# Minibinder variants against carboxypeptidase

Target, carboxypeptidase: MIIGEDNGPQSWDKGRYKGIDHITMVVRDPKDGQLKISQSRGGEGVELSSLDSYLERKHAKGVKLYASDPLSEARDLLQERSQNKQQSHPASEHKPSQAHAAADAPSVLRENARGAEVRTLQQTLQQLGYKDAAGNELKADGAYGQRTSDAVKAFQRAHGLQDDGVVGRDTQAALKQAEKTPLLSEKTNPDHPLFNQALNKLEQLGPNAFANRQQLVNAAGHMTFGAKVSGMQRIDMVAQSKDGNGLFAVQGQPTDPAHQRIYTEKATAAERPLEQSSNAVRQDAQTQTQVQDQHEQQRSQTRSVG

Starting binder: GLEAFLADFRRFLRERGASEEFYRKMERRFRRLLREEGVDASSAEALYRAFLWFWHDNDDEFRRLLGRYFRRNQ

This is the structural model for those sequences.
């Protein structure tokens, strides 16, 4: 059986807004007949550990766990967390955009559409940094094909929309808002100072660390989001993993093992559109502001503002 | 240097309830990593980078330690 992990705030791009970011295997240990977690430890081989200890550790850290196989013991331990969502029947799994498809028909763009509106959409997706599934730039040719559908799906996922590849009312509104919103790379963005720290540290890895400048900028945006949601106020150090395929960002001193750190795969960071990271930082900041405003309003109601 | 770094690491683990056996196991693994990767142990930056690698390689055991610490301090 394979267990998928959502490691939450400890992962840069996999926090409160991301799905599964790690997988591991459940096996039956022939020595004692108990279910164990099988993990690779680099050159040290495979390590078996107790499934119960694994589940307790992940639960203690608020990690969401999903089973992909019919091992009944593992499923029983996970069933309480997903039982309400496991009751989601295909007919009762609501997709608000499907329920509103008829209402959006006059302005809806979808596969096989052609014309100036499609060309404008393609230009907007290009400017926002959204690419086809192979990572190639879109052509603004006015023909809504699979490549355009893939880029729309990527934008929809980044903005918390249904990823159906159909540009309806909600997707059109999100696209218009995204064009108006300052990116992390822009000085008017309130989180630009942290982005600039990430960018400078990533540049210090050298000219061969990333394939091009867009990948470097993407990684800085991704790192900025990870740092923000992990409660880091600054980035003191960036390092590559031993194999060069990962990135660490660190706040703190080398002699303090309690330093804050975050980790991501370098390829993921390099491919994450800057707009996606900028939107994620913005949405998180808006959530924190709303919580703070509610606290201030409650305090004003219970005691006169001096 | 390395010995000062390891003293701080041992203190950190002890304050969080790790056994001396656990520390000695981690110390042996870290010294092996330094040797195998050719890390300049006189460089604080190199030691810190290697420690990030080490922590990542042993993350499950460190998470288990921190989980016990958080439960005790709730």

All structures and binding outcomes here are computed predictions, not measurements.

Round 1. W53Q replaces a binder helix 3 tryptophan that hydrogen-bonds to the backbone of target Q240 and rests against S241 and K242. For binding, the mutation is predicted to be very harmful, and the starting design remains the incumbent. The variant cannot be placed reliably on the target. Glutamine can also donate a hydrogen bond, so the large ring probably matters.

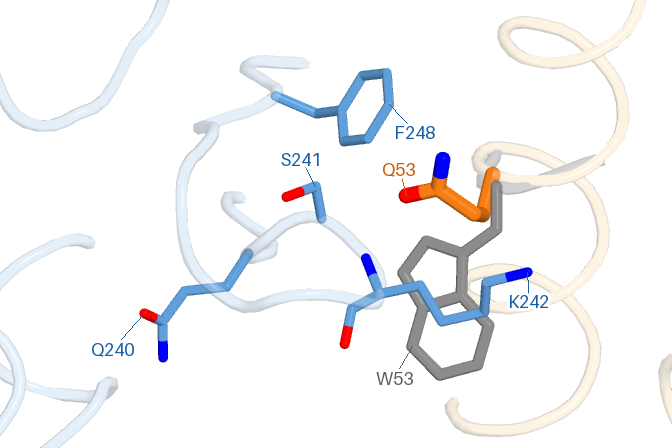
W53Q, with the old side chain in gray, the new one in orange, and target Q240, S241, K242 and F248 in blue. These views use one predicted model apiece and draw its polar contacts as dashes; the text counts only contacts that most of the models share.

Round 2. A44D+R49T alters binder helix 3, where A44 has no stable target contact and R49 lies against target M237 and A239. This variant is predicted to bind more tightly than the incumbent, and both mutations carry forward. The binder shifts: T49 keeps only A239, D44 has no steady partner, and binder Y48 leaves target Q253. Reduced positive charge may help, but neither mutation is tested alone.

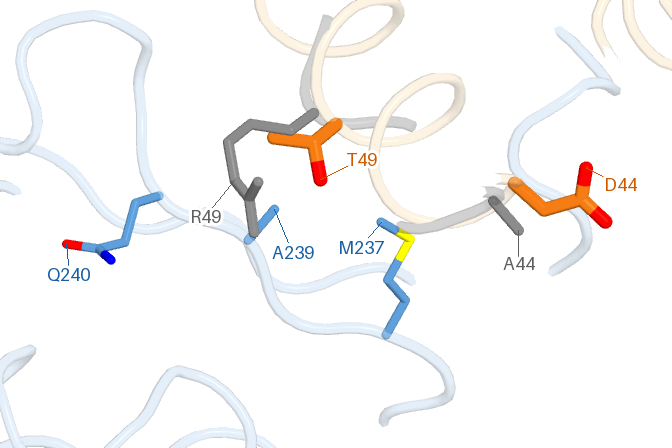
A44D+R49T near target M237, A239 and Q240.

Round 3. D8K+R63V changes binder D8, which grazes target T255 from helix 1, and R63, which has no lasting contact from helix 3. The pair makes for an essentially unchanged binder in the prediction and is not kept. K8 hydrogen-bonds to T255 and meets target P257, while V63 reaches target L65. The shifted binder gains and loses contacts elsewhere, which may cancel out.

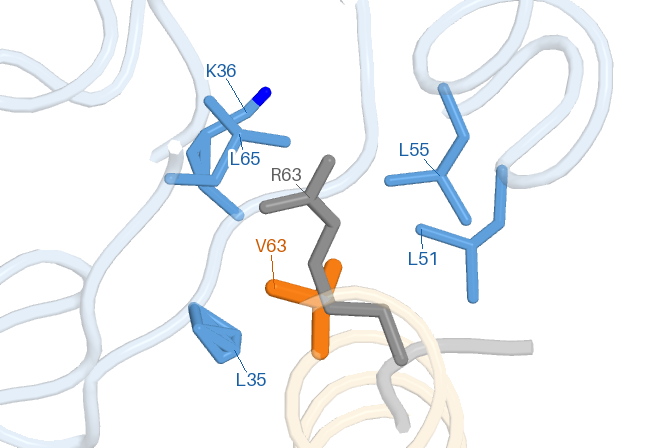
R63V among target L35, K36, L51, L55 and L65.

Round 4. E37I removes a binder helix 2 glutamate that lies against target K242 and forms a salt bridge with it. The binder with E37I is a far weaker predicted hit than the incumbent and is dropped. No dependable bound arrangement emerges. Isoleucine cannot pair with the lysine's charge, a likely cause of the loss.

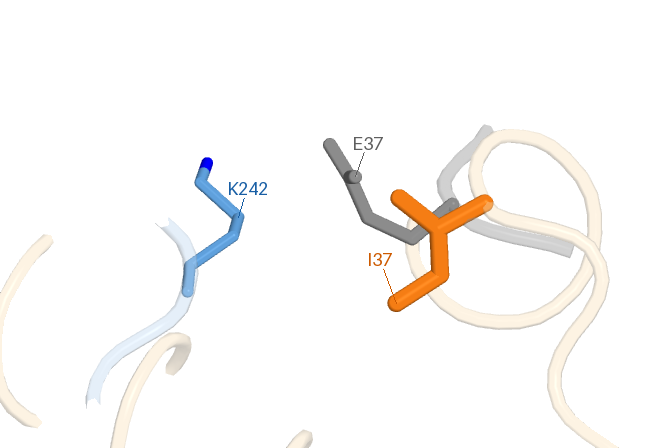
E37I beside target K242.

Round 5. F12L shrinks a binder helix 1 side chain that covers target loop residues T255, D256 and P257. From what the model says, it likely has little effect on binding, so F12 stays. In a shifted pose, leucine retains T255 and D256, suggesting that a smaller hydrophobic group can serve here.

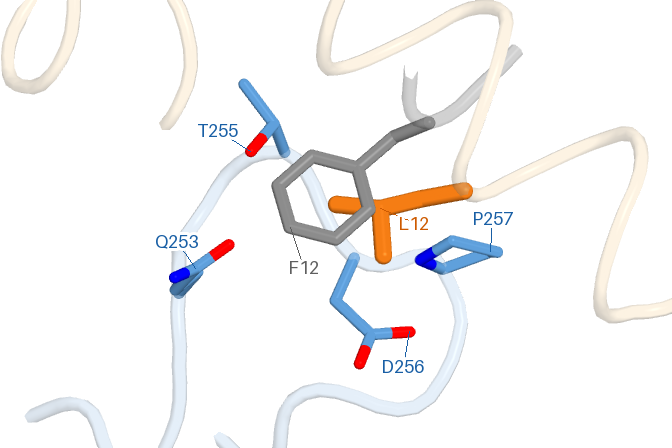
F12L with target Q253, T255, D256 and P257.

Round 6. H56V replaces a binder helix 3 histidine set against the target's strand aromatics F248 and Y263. For predicted binding, the mutation is inconsequential, and H56 stays. Valine keeps only F248, but the binder moves so that its F9, F12 and L66 reach target T255, Q253 and A258, respectively. These additions may offset the loss of Y263.

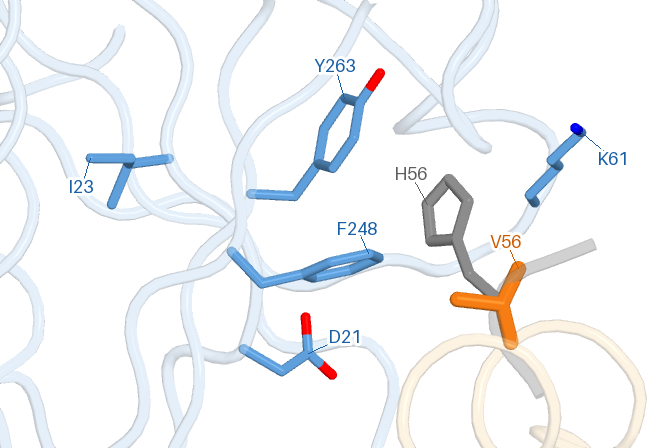
H56V with target D21, I23, K61, F248 and Y263.

Round 7. E37Q+E45R+D60L changes the binder's salt-bridge partner for target K242 and two helix 3 residues: E45, which brushes target M237, and D60, which has no steady partner. This variant is expected to bind far less tightly than the incumbent and is set aside. Its placement is uncertain. Losing the salt bridge would fit round 4, though the other two mutations may contribute.

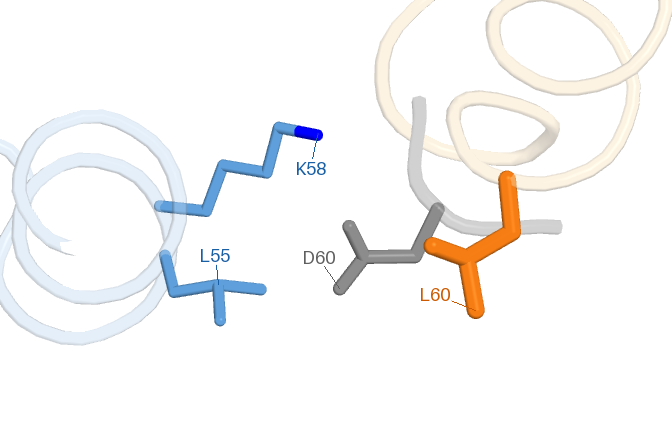
D60L near target L55 and K58.

Round 8. R16I+E45G+L66F affects binder R16 in helix 1, salt-bridged to target D256, along with binder E45, which skims target M237, and the unengaged binder L66. The combination makes for a worse binder in the model and is not kept. After a shift, I16 has no stable contact, G45 still skims M237, and F66 meets target I20 and I23. The lost bridge or a helix loosened by glycine could be responsible.

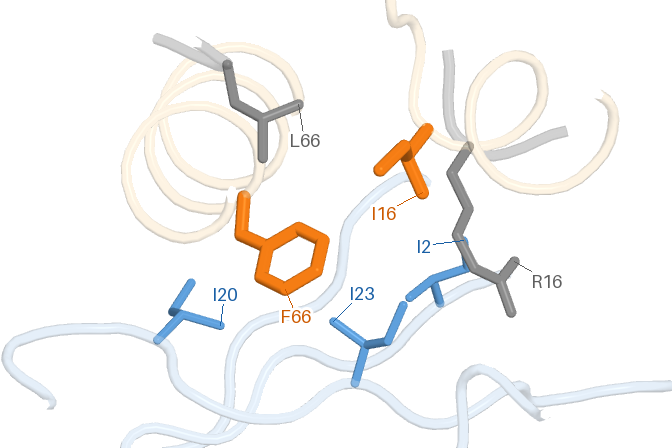
R16I+L66F with target I2, I20 and I23.

Round 9. H56I again replaces the binder histidine that touches target F248 and Y263. The binder with H56I is a far weaker computed hit, so the incumbent stands. Isoleucine holds only F248, and the pose moves so that binder L52 loses that same ring. Since valine is tolerated, the extra carbon may disturb neighboring packing.

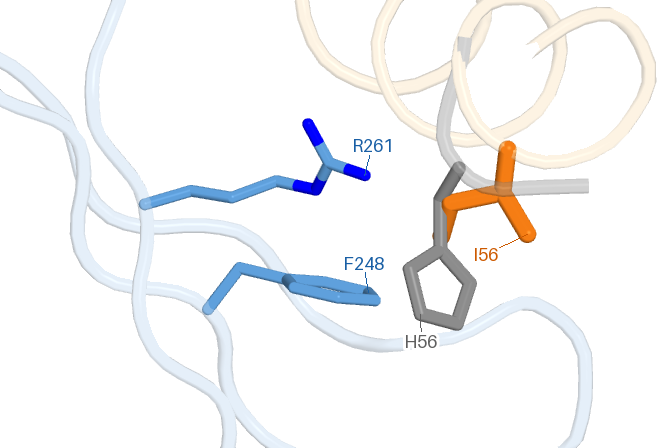
H56I beside target F248 and R261.

Round 10. H56R puts a long, charged side chain in place of the same binder histidine, against target F248 and Y263. According to the model, it likely diminishes binding, and H56 is retained. Arginine still touches both rings in a shifted pose, so the contacts do not explain the decline.

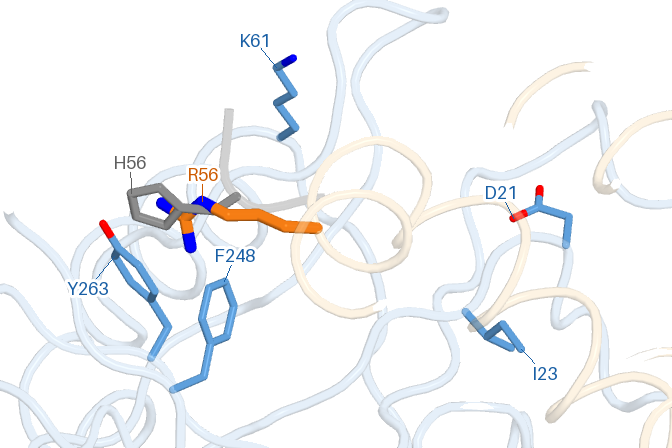
H56R with target D21, I23, K61, F248 and Y263.

Round 11. Y48E+H56L changes two binder helix 3 residues: Y48, against target M237 and P254, and H56, against target F248 and Y263. The pair is predicted to be inconsequential for binding and is not adopted. E48 keeps both partners, while L56 touches target W12 and F248 and makes a backbone hydrogen bond with target K14. The shift brings the same additional contacts as in round 6, perhaps again compensating for Y263.

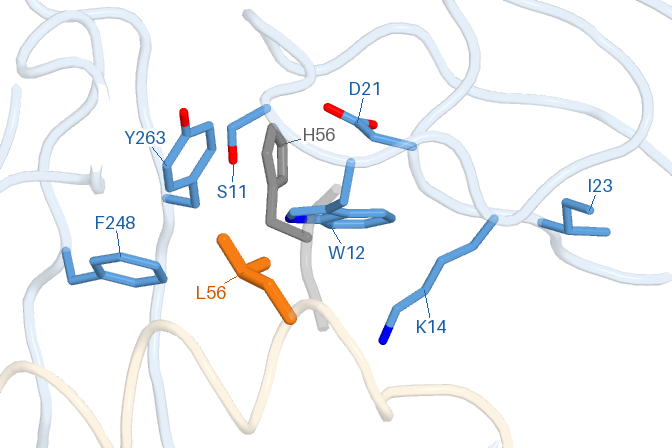
H56L with target residues including W12, K14, F248 and Y263.

Round 12. R16Q neutralizes the binder arginine that pairs with target D256. This variant is modelled as binding less tightly than the incumbent and is dropped. The pose shifts and glutamine finds no lasting partner, suggesting that giving up the salt bridge is costly when nothing replaces it.

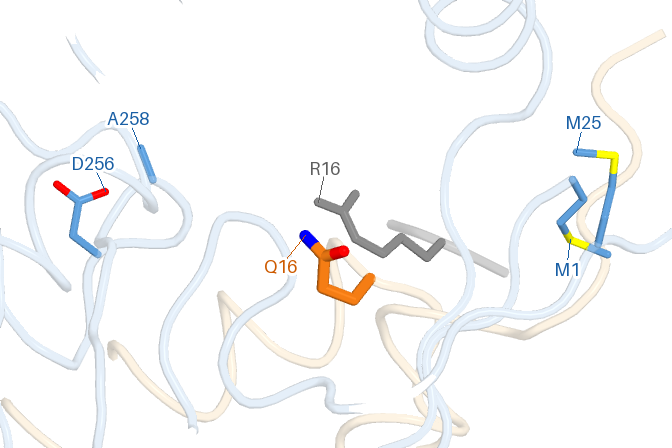
R16Q with target M1, M25, D256 and A258.

Round 13. R16L+D59E+G67V replaces that same partner of target D256 and two binder helix 3 residues without stable target contacts. The combination makes for a better predicted binder and becomes the incumbent. In the shifted pose, binder L16, E15 and Y69 all meet target P257, binder V67 reaches target P9, and E59 remains unengaged. New packing may outweigh the lost bridge, and replacing glycine may steady the helix, but no single mutation can be credited.

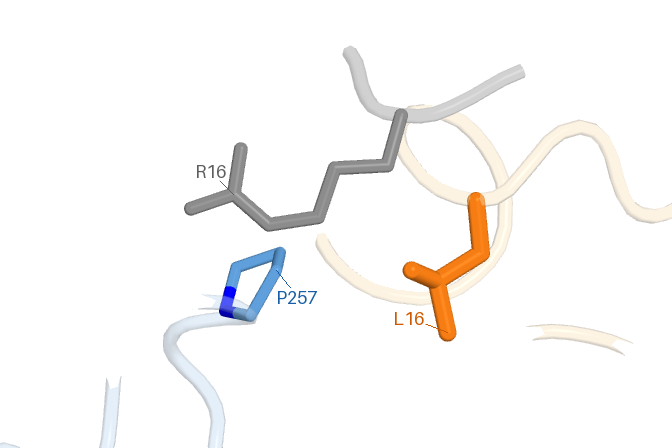
R16L beside target P257.

Round 14. Y48R+R63M+Y69F alters binder helix 3, where Y48 rests on target M237 and P254, R63 grazes target N7, and Y69 touches target P257. The resulting binder is a weaker predicted hit than the incumbent and is not kept. R48 retains both partners and M63 meets target M1, but F69 disengages. As the pose shifts, binder E15 and F51 also lose target P257 and T255, respectively, so a looser hold on this loop is a plausible cause.

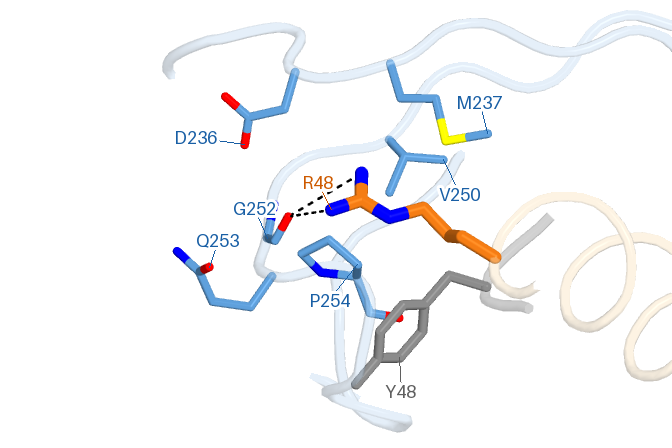
Y48R with target residues including D236, M237, V250 and P254.

Round 15. F70G removes a ring near the end of binder helix 3 that lies against target P9. The model suggests that this likely diminishes binding, and F70 stays. Glycine makes no steady contact, and binder L16 and Y69 both lose target P257. The cost may reflect both lost packing and a more flexible helix end.

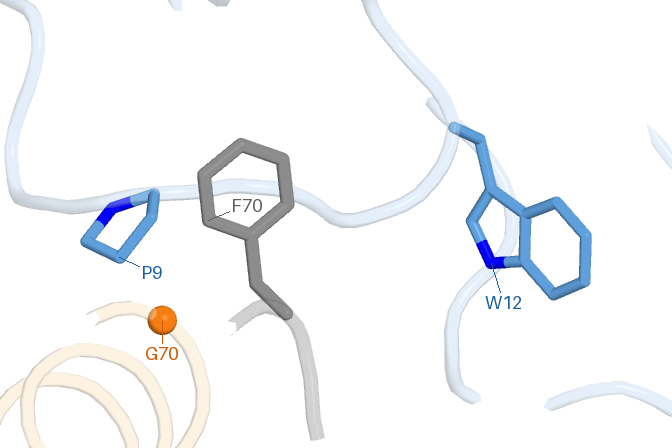
F70G near target P9 and W12.

Round 16. Y48A trims the binder tyrosine on target M237 and P254 to a methyl group. For binding, the mutation is predicted to be beneficial, and it carries forward. Alanine touches the same two residues, but the binder adopts a different pose. The small side chain may allow a seating that tyrosine obstructs.

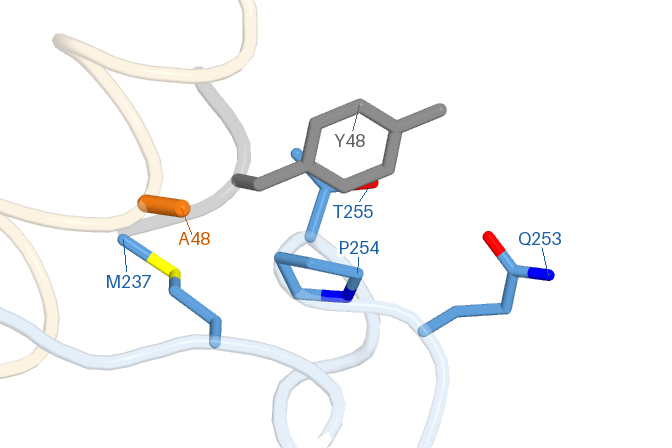
Y48A with target M237, Q253, P254 and T255.

The best design overall carries R16L+A44D+Y48A+R49T+D59E+G67V. Its predicted binding ranks far above that of the start, and its interface is modelled with confidence.

Final binder: GLEAFLADFRRFLRELGASEEFYRKMERRFRRLLREEGVDASSDEALATAFLWFWHDNEDEFRRLLVRYFRRNQ

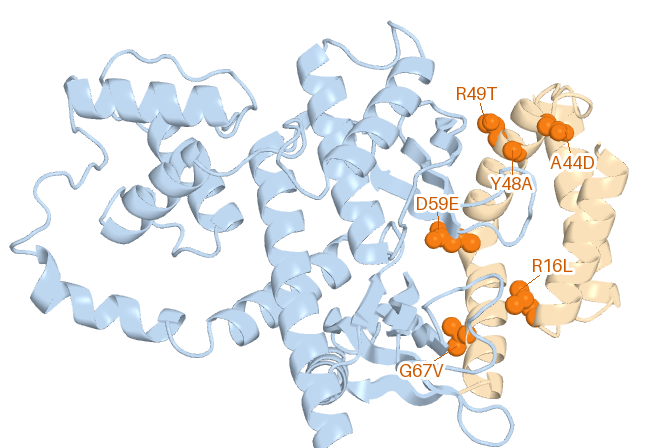
The final complex, with the target in pale blue, the binder in pale orange, and side chains that differ from the start as orange spheres.

The predictions favor a binder that surrounds target K242, with acidic side chains at binder positions 37 and 57 and a tryptophan at 53 that also hydrogen-bonds to the target Q240 backbone. In the final pose, D57 supplies the salt bridge while E37 lies against the lysine. On the target's strands, binder L52, W55 and H56 together cover M237, F248, V250, R261 and Y263. Histidine is a sound choice at binder position 56, where valine is tolerated, as is leucine alongside Y48E. At position 48, alanine is preferred to tyrosine.

The target loop around P257 appears to suit hydrophobic packing, supplied by binder F5, F9, F12 and F51. At the edges, binder E15 pairs with target R16, and binder V67 and F70 rest on target I23 and W12. The predictions argue against removing the charge at binder position 37, trading the rings at 53 and 70 for glutamine and glycine, placing isoleucine or arginine at 56, or surrendering the salt bridge at 16 without compensating contacts.